# Side-chain swaps in a nanobody against archaeal Rpo6

A protein surface that mixes hydrophobic side chains, charged groups and exposed backbone poses a chemical problem: a binder must cover the nonpolar parts without leaving buried polar groups unpartnered. The site considered here, on the archaeal DNA-directed RNA polymerase subunit Rpo6, presented that mixture across helix, strand and loop. All structures and binding effects described below were inferred by computation, and none was observed experimentally.

Target sequence: MSRTLKRYDKYIEAEKKIKIGSIFITRYERSRIIGARALQLAFQASPFIEIPQGVNDPLEIATYELENKMLPITIRRHLPNGTSQDVPVKWLINENY

Starting nanobody (VHH) sequence: QVQLVESGGGLAQAGGSLRLSCAASGRTSSDYVMAWFRQPPGKEREFVAAGSWSGSSTYYADSVKGRFTISRDNAKNTVYLQMNSLKPEDTAVYYCAAVRLRLTPSLDDLSYWGQGTQVTVSS

Residues were numbered sequentially along each chain, not by an antibody scheme, and belong to the binder unless assigned to the target. Each design was made from, and compared with, the best one so far, called the working design. At first this was the starting nanobody, which could not be placed on the target with confidence.

## S57A/P105A

In terms of predicted binding, S57A/P105A was neither a gain nor a loss relative to the starting nanobody. The swaps removed a hydroxyl from CDR2 and a backbone-constraining ring from CDR3. Neither sequence gave a reliable complex, so there were no contacts to compare, and the swaps were not kept.

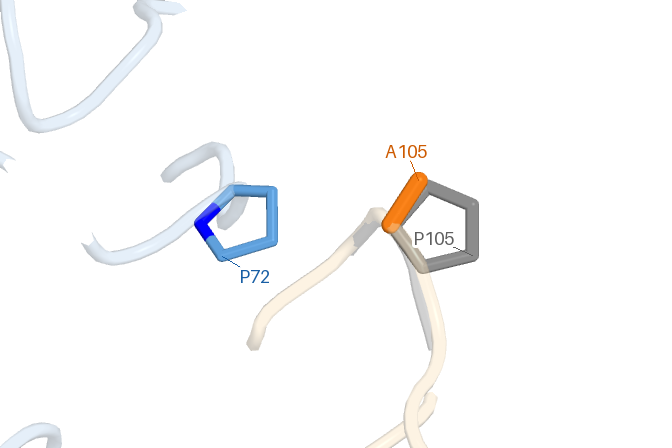
The P105A swap near target P72, with the old side chain in gray, the new one in orange and the target residue in blue. Here and below, any dashes link polar atoms that lie close in one sampled model; a bond that most other predictions lack is treated as absent in the text.

## P105R

Against the target, P105R made for an essentially unchanged binder in the model. A long, cationic side chain replaced the CDR3 proline, yet the binding mode remained uncertain. The starting sequence stayed the working design.

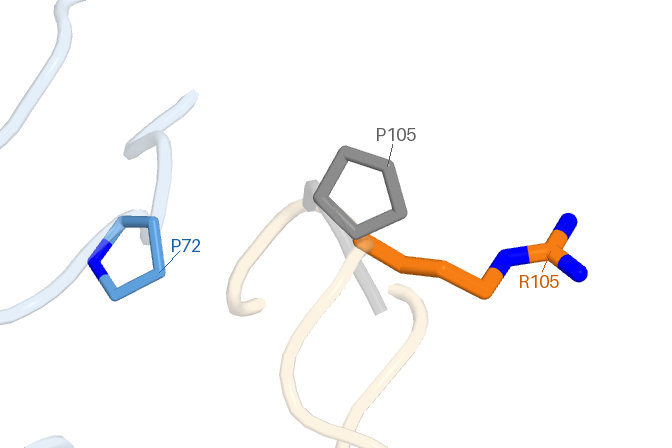
The P105R swap beside target P72.

## L101N/L103P

The model indicated that L101N/L103P weakened the interface with the target. Two CDR3 leucines gave way to a polar amide and a rigid proline. Lost hydrophobic surface or an altered loop shape may have been responsible, but no dependable structure supported either reading. Both leucines were retained.

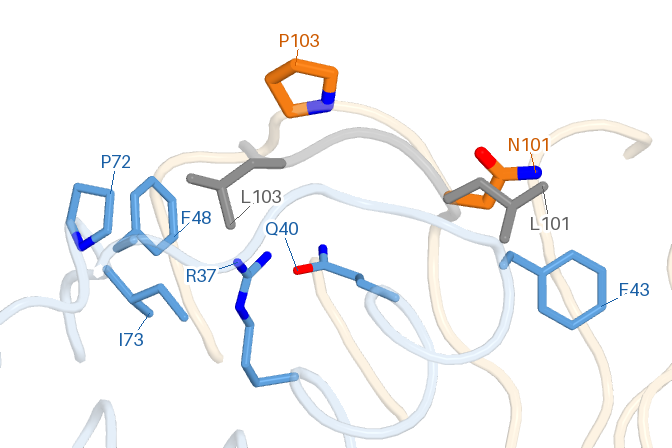
L101N and L103P with target R37, Q40, F43, F48, P72 and I73.

## Y59P

According to the prediction, Y59P made the binder no better or worse at holding the target. It removed an aromatic ring and a backbone NH from CDR2 and was not adopted. Because neither version docked convincingly, the tie said little about what tyrosine could offer in a formed interface.

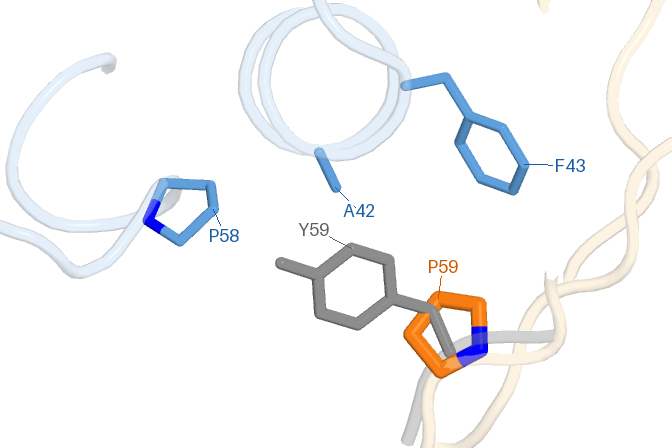
The Y59P swap with target A42, F43 and P58.

## L107F

The L107F variant's computed affinity for the target was higher than that of the working design. A credible complex now emerged, in which F107 of CDR3 lay against target I33, A36 and R32 in a helix and target I73 and I75 in the adjoining loop and strand. Its backbone also hydrogen-bonded to that of target T74.

Phenylalanine is broader and flatter than leucine, and probably covered this largely nonpolar patch well enough to anchor the loop. The L107F variant became the working design.

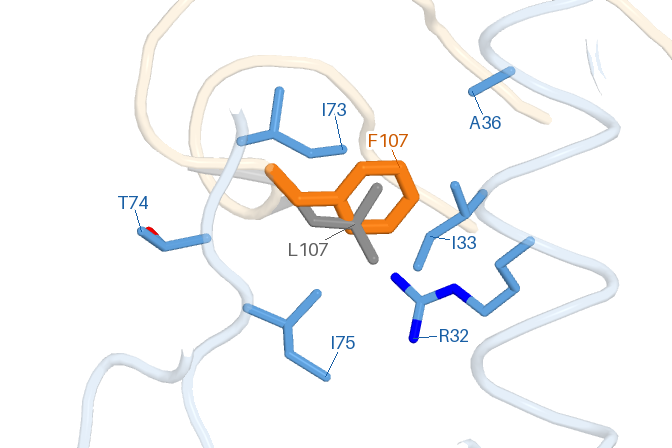
The L107F swap among target R32, I33, A36, I73, T74 and I75.

## F107S

For modelled binding, F107S was a step backward from the working design. The ring had bridged the target's helix and strand, and with serine the complex was no longer well defined. Serine can make the same backbone hydrogen bond to target T74 in principle, so the loss pointed to side-chain packing. F107 was kept.

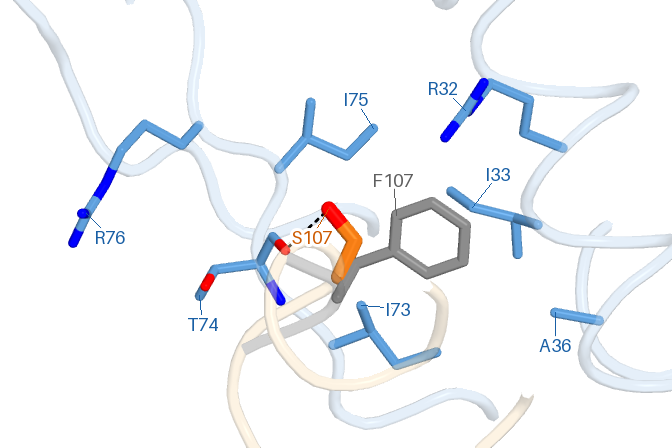
The F107S swap with target R32, I33, A36 and I73 through R76.

## D108E/L110R

D108E/L110R was predicted to make a far worse binder. In the working design, these CDR3 residues had only grazed the target, D108 at target R76 and L110 at target Q40, and after the swaps no reliable placement remained. Such marginal contacts did not explain so large a loss. A charge replacing leucine may have disturbed the loop's own packing, but the swaps were not separated, and both were discarded.

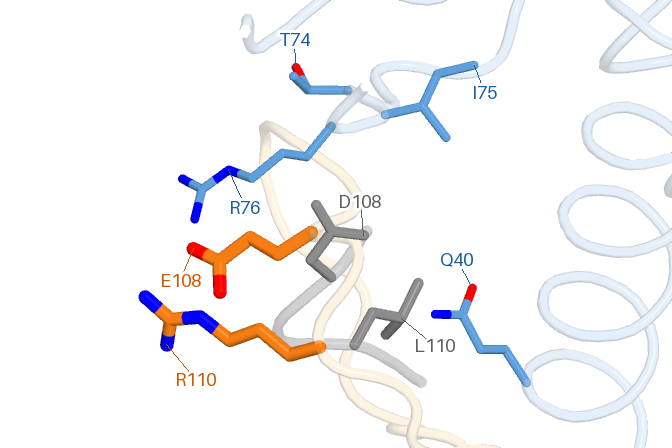
D108E and L110R with target Q40, T74, I75 and R76.

## F107Q/S111R

In the model, F107Q/S111R greatly weakened the interface. Glutamine put a polar amide where the ring had met target I33, I73 and I75, while arginine added bulk and charge at a CDR3 position that had only brushed target A36. The variant lacked a defined binding mode and was dropped. Losing the ring was a likely cause, given F107S, although S111R may have added to it.

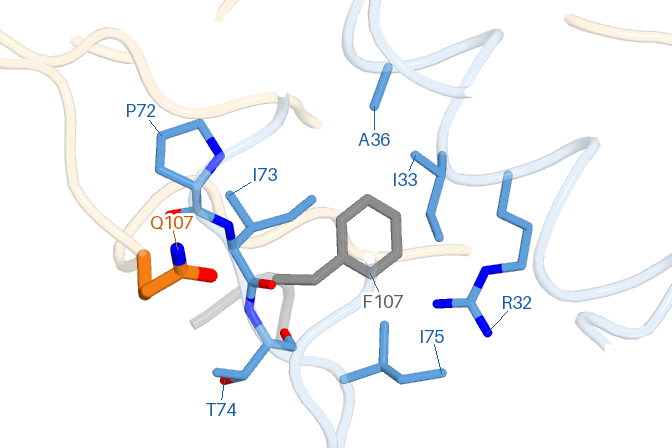
F107Q laid onto the earlier design's pose, with target R32, I33, A36 and P72 through I75.

## P105L/F107L

By the prediction, P105L/F107L left the binder worse at holding the target. P105 and F107 had both hydrogen-bonded to target T74 through their backbones, but the double variant could not be positioned with confidence. Every design with leucine at 107 had shared that uncertainty, which suggested that the missing ring mattered. The effect of L105 itself was unresolved, and neither swap was kept.

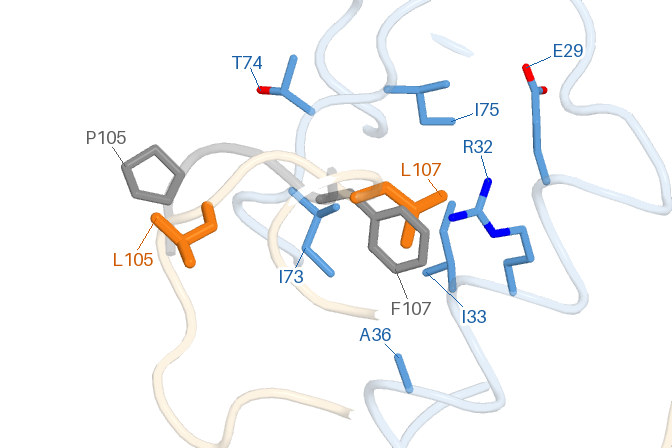
P105L and F107L with target E29, R32, I33, A36, I73, T74 and I75.

## V99A/S106T

The expected affinity of the V99A/S106T variant was much lower than that of the working design. V99, near the start of CDR3, had rested on target A36 and L39, whereas S106 had scarcely reached target T74. The variant gave no trustworthy complex and was set aside. Alanine may have left a gap over the target helix, though a cost from the branched threonine could not be excluded.

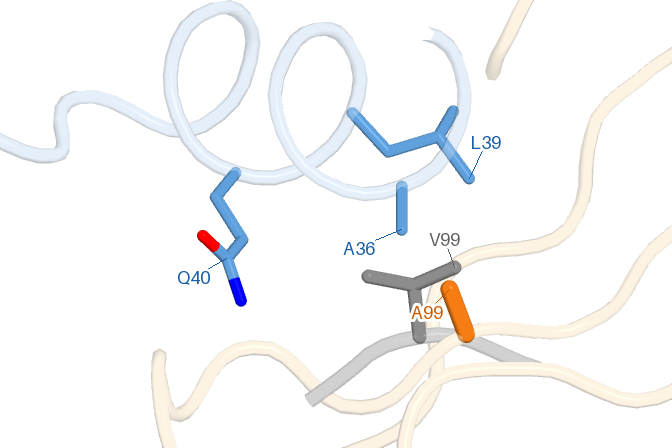
The V99A swap with target A36, L39 and Q40.

## P105V

In terms of predicted binding, P105V was a large improvement over the working design. Valine kept the backbone-to-backbone hydrogen bond with target T74, although a further bond from the proline's backbone to that residue disappeared. Elsewhere, F107 exchanged target A36 for target Y28 and E29, and S52 came against target F43. Binder A35 and F37 lost their contacts with target L39 and G35, respectively.

Valine favors an extended backbone, so it may have let CDR3 settle better along the target strand. Simply removing proline had not helped earlier, but those designs all lacked F107. P105V joined L107F in the working design.

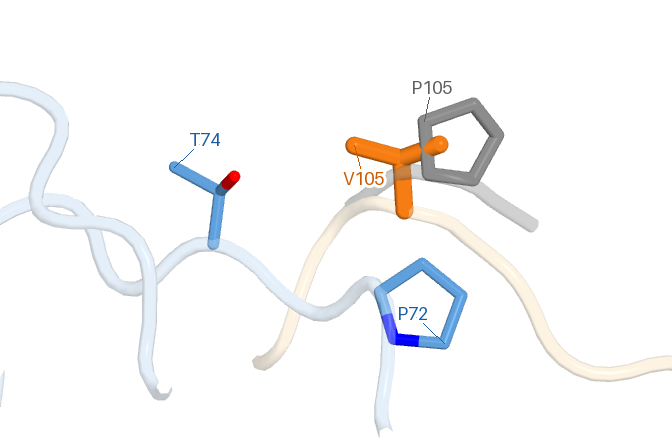
The P105V swap with target P72 and T74.

## S57Y/D108L

Against the target, S57Y/D108L made for a much poorer binder in the calculation. S57 had sat against target F43, and D108 had lightly touched target R32; afterward the docking was uncertain. Tyrosine may have crowded the target's ring, or leucine may have removed a useful negative charge near its arginines. The two explanations could not be distinguished, and neither swap was carried forward.

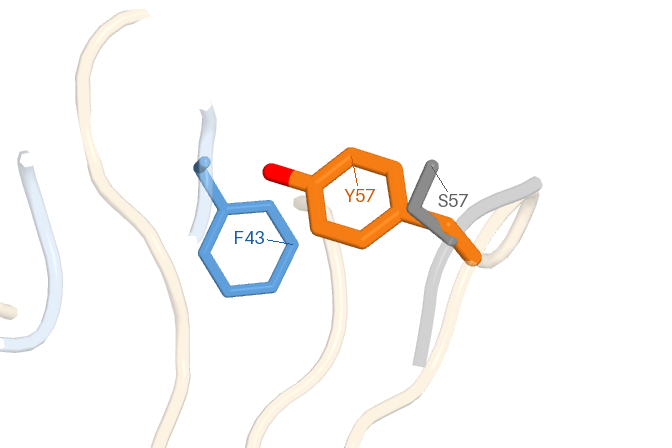
S57Y laid onto the earlier design's pose, beside target F43.

## S106L

The model indicated that S106L severely weakened the interface. Serine had made only glancing contact with target I73 and T74, whereas leucine lay against target T74 and R76. However, F107 left target Y28 and E29 and returned to target A36, and L110 lost target I33. Binder A35 and F37 regained their earlier contacts.

Much of the rearrangement that accompanied P105V was thus reversed, suggesting that local packing came at the expense of the overall fit in this sequence. The working design was unchanged.

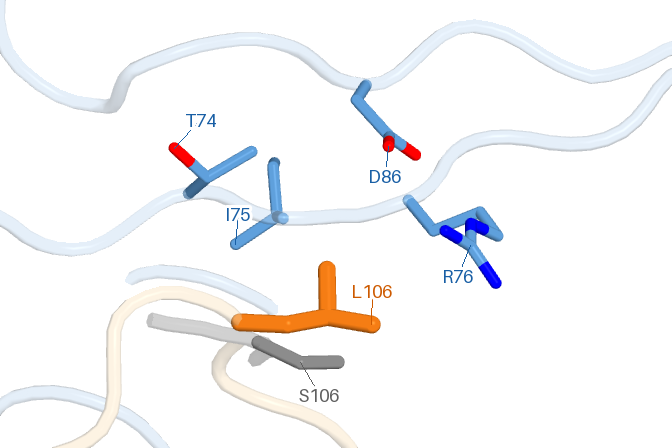
The S106L swap with target T74, I75, R76 and D86.

## R100T/S106L

According to the prediction, R100T/S106L made the binder better at holding the target. T100 in CDR3 preserved the backbone hydrogen bond that arginine had made to target Q40, and L106 again met target T74 and R76, this time without displacing F107. V105 gained a backbone hydrogen bond with target P72, and framework W113 reached target R32. L101 moved from target F43 to target Q40, while L103 lost target P72 and I73.

This design differed from the S106L variant only by R100T, so that swap accounted for the reversal, although its own unchanged contact did not explain it. A shorter, neutral side chain perhaps let the loop accommodate L106. R100T was not tried alone, and both swaps entered the working design.

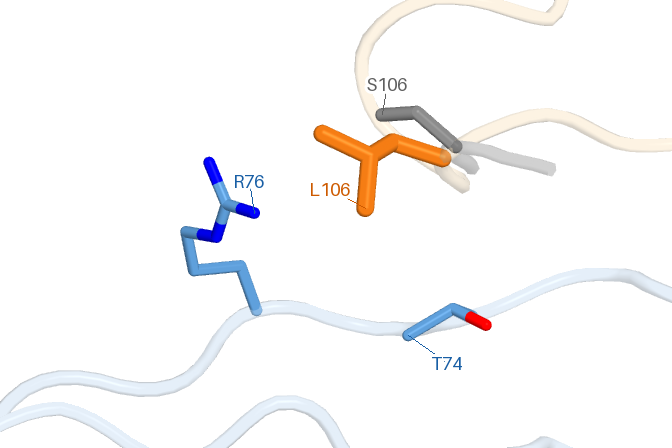
S106L in the R100T/S106L design, with target T74 and R76.

## V33H

The modelled affinity of the V33H variant was far below that of the working design. V33 in CDR1 had pressed against target F43, and with histidine no convincing complex was found. The larger, more polar imidazole probably fitted poorly among the binder residues surrounding that ring. Valine was retained.

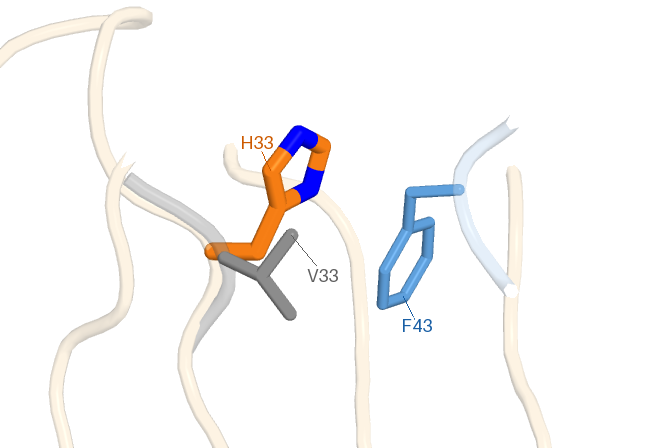
The V33H swap beside target F43.

## V33H/S57A

For computed binding, V33H/S57A was a large step backward from the working design. Both original residues had contacted target F43, and the variant again had no reliable placement. Trimming serine to alanine did not rescue the histidine, and its own effect remained unknown. Neither swap was kept.

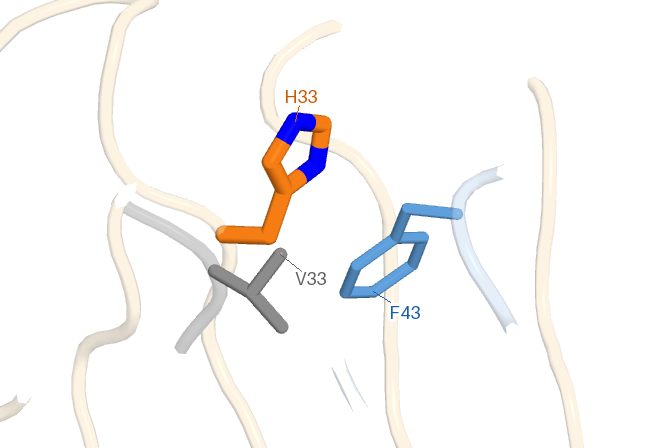
V33H in the V33H/S57A design, beside target F43.

## R100T/P105V/S106L/L107F and the requirements of the site

The best design overall carried R100T/P105V/S106L/L107F, all in CDR3. It was predicted to bind far better than the starting nanobody, with moderate confidence in the modelled interface.

Final sequence: QVQLVESGGGLAQAGGSLRLSCAASGRTSSDYVMAWFRQPPGKEREFVAAGSWSGSSTYYADSVKGRFTISRDNAKNTVYLQMNSLKPEDTAVYYCAAVTLRLTVLFDDLSYWGQGTQVTVSS

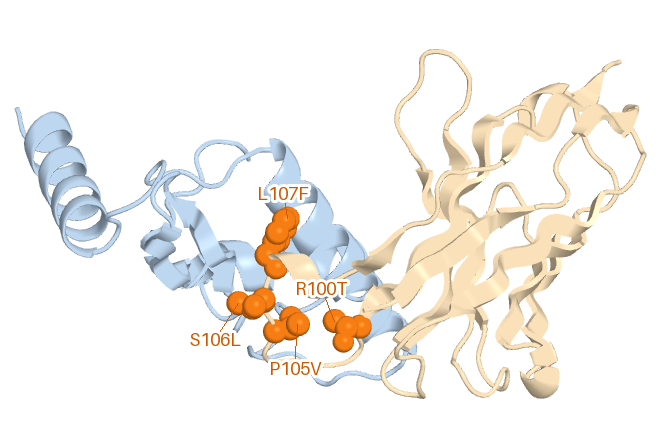
The whole final complex, with the target in pale blue, the binder in pale orange and side chains that differ from the start as orange spheres.

The predictions favored a CDR3 that combined hydrophobic packing with backbone pairing. Phenylalanine at 107 covered target Y28, E29, R32, I33 and I75 while hydrogen-bonding to the backbone of target T74. Alongside it, β-branched valine at 105 paired with the backbone of target P72 and T74. Leucine at 106 was favored with threonine at 100, but not with arginine there.

A second cluster surrounded target F43, using the compact V33, A50, S52 and S57 together with the ring of Y59. Nonpolar V99, L110 and framework F37 and F47 between them covered target I33, A36, L39 and I73, and the backbones of T100 and R102 hydrogen-bonded to target Q40. Most of these supporting roles rested on modelled contacts rather than isolated swaps.

The predictions most directly disfavored giving up the ring at 107, placing histidine at 33, and introducing L106 while R100 remained. With less certainty, because the swaps came in pairs, they also argued against shrinking V99, enlarging S57, altering D108 or replacing the leucines at 101, 103 and 110.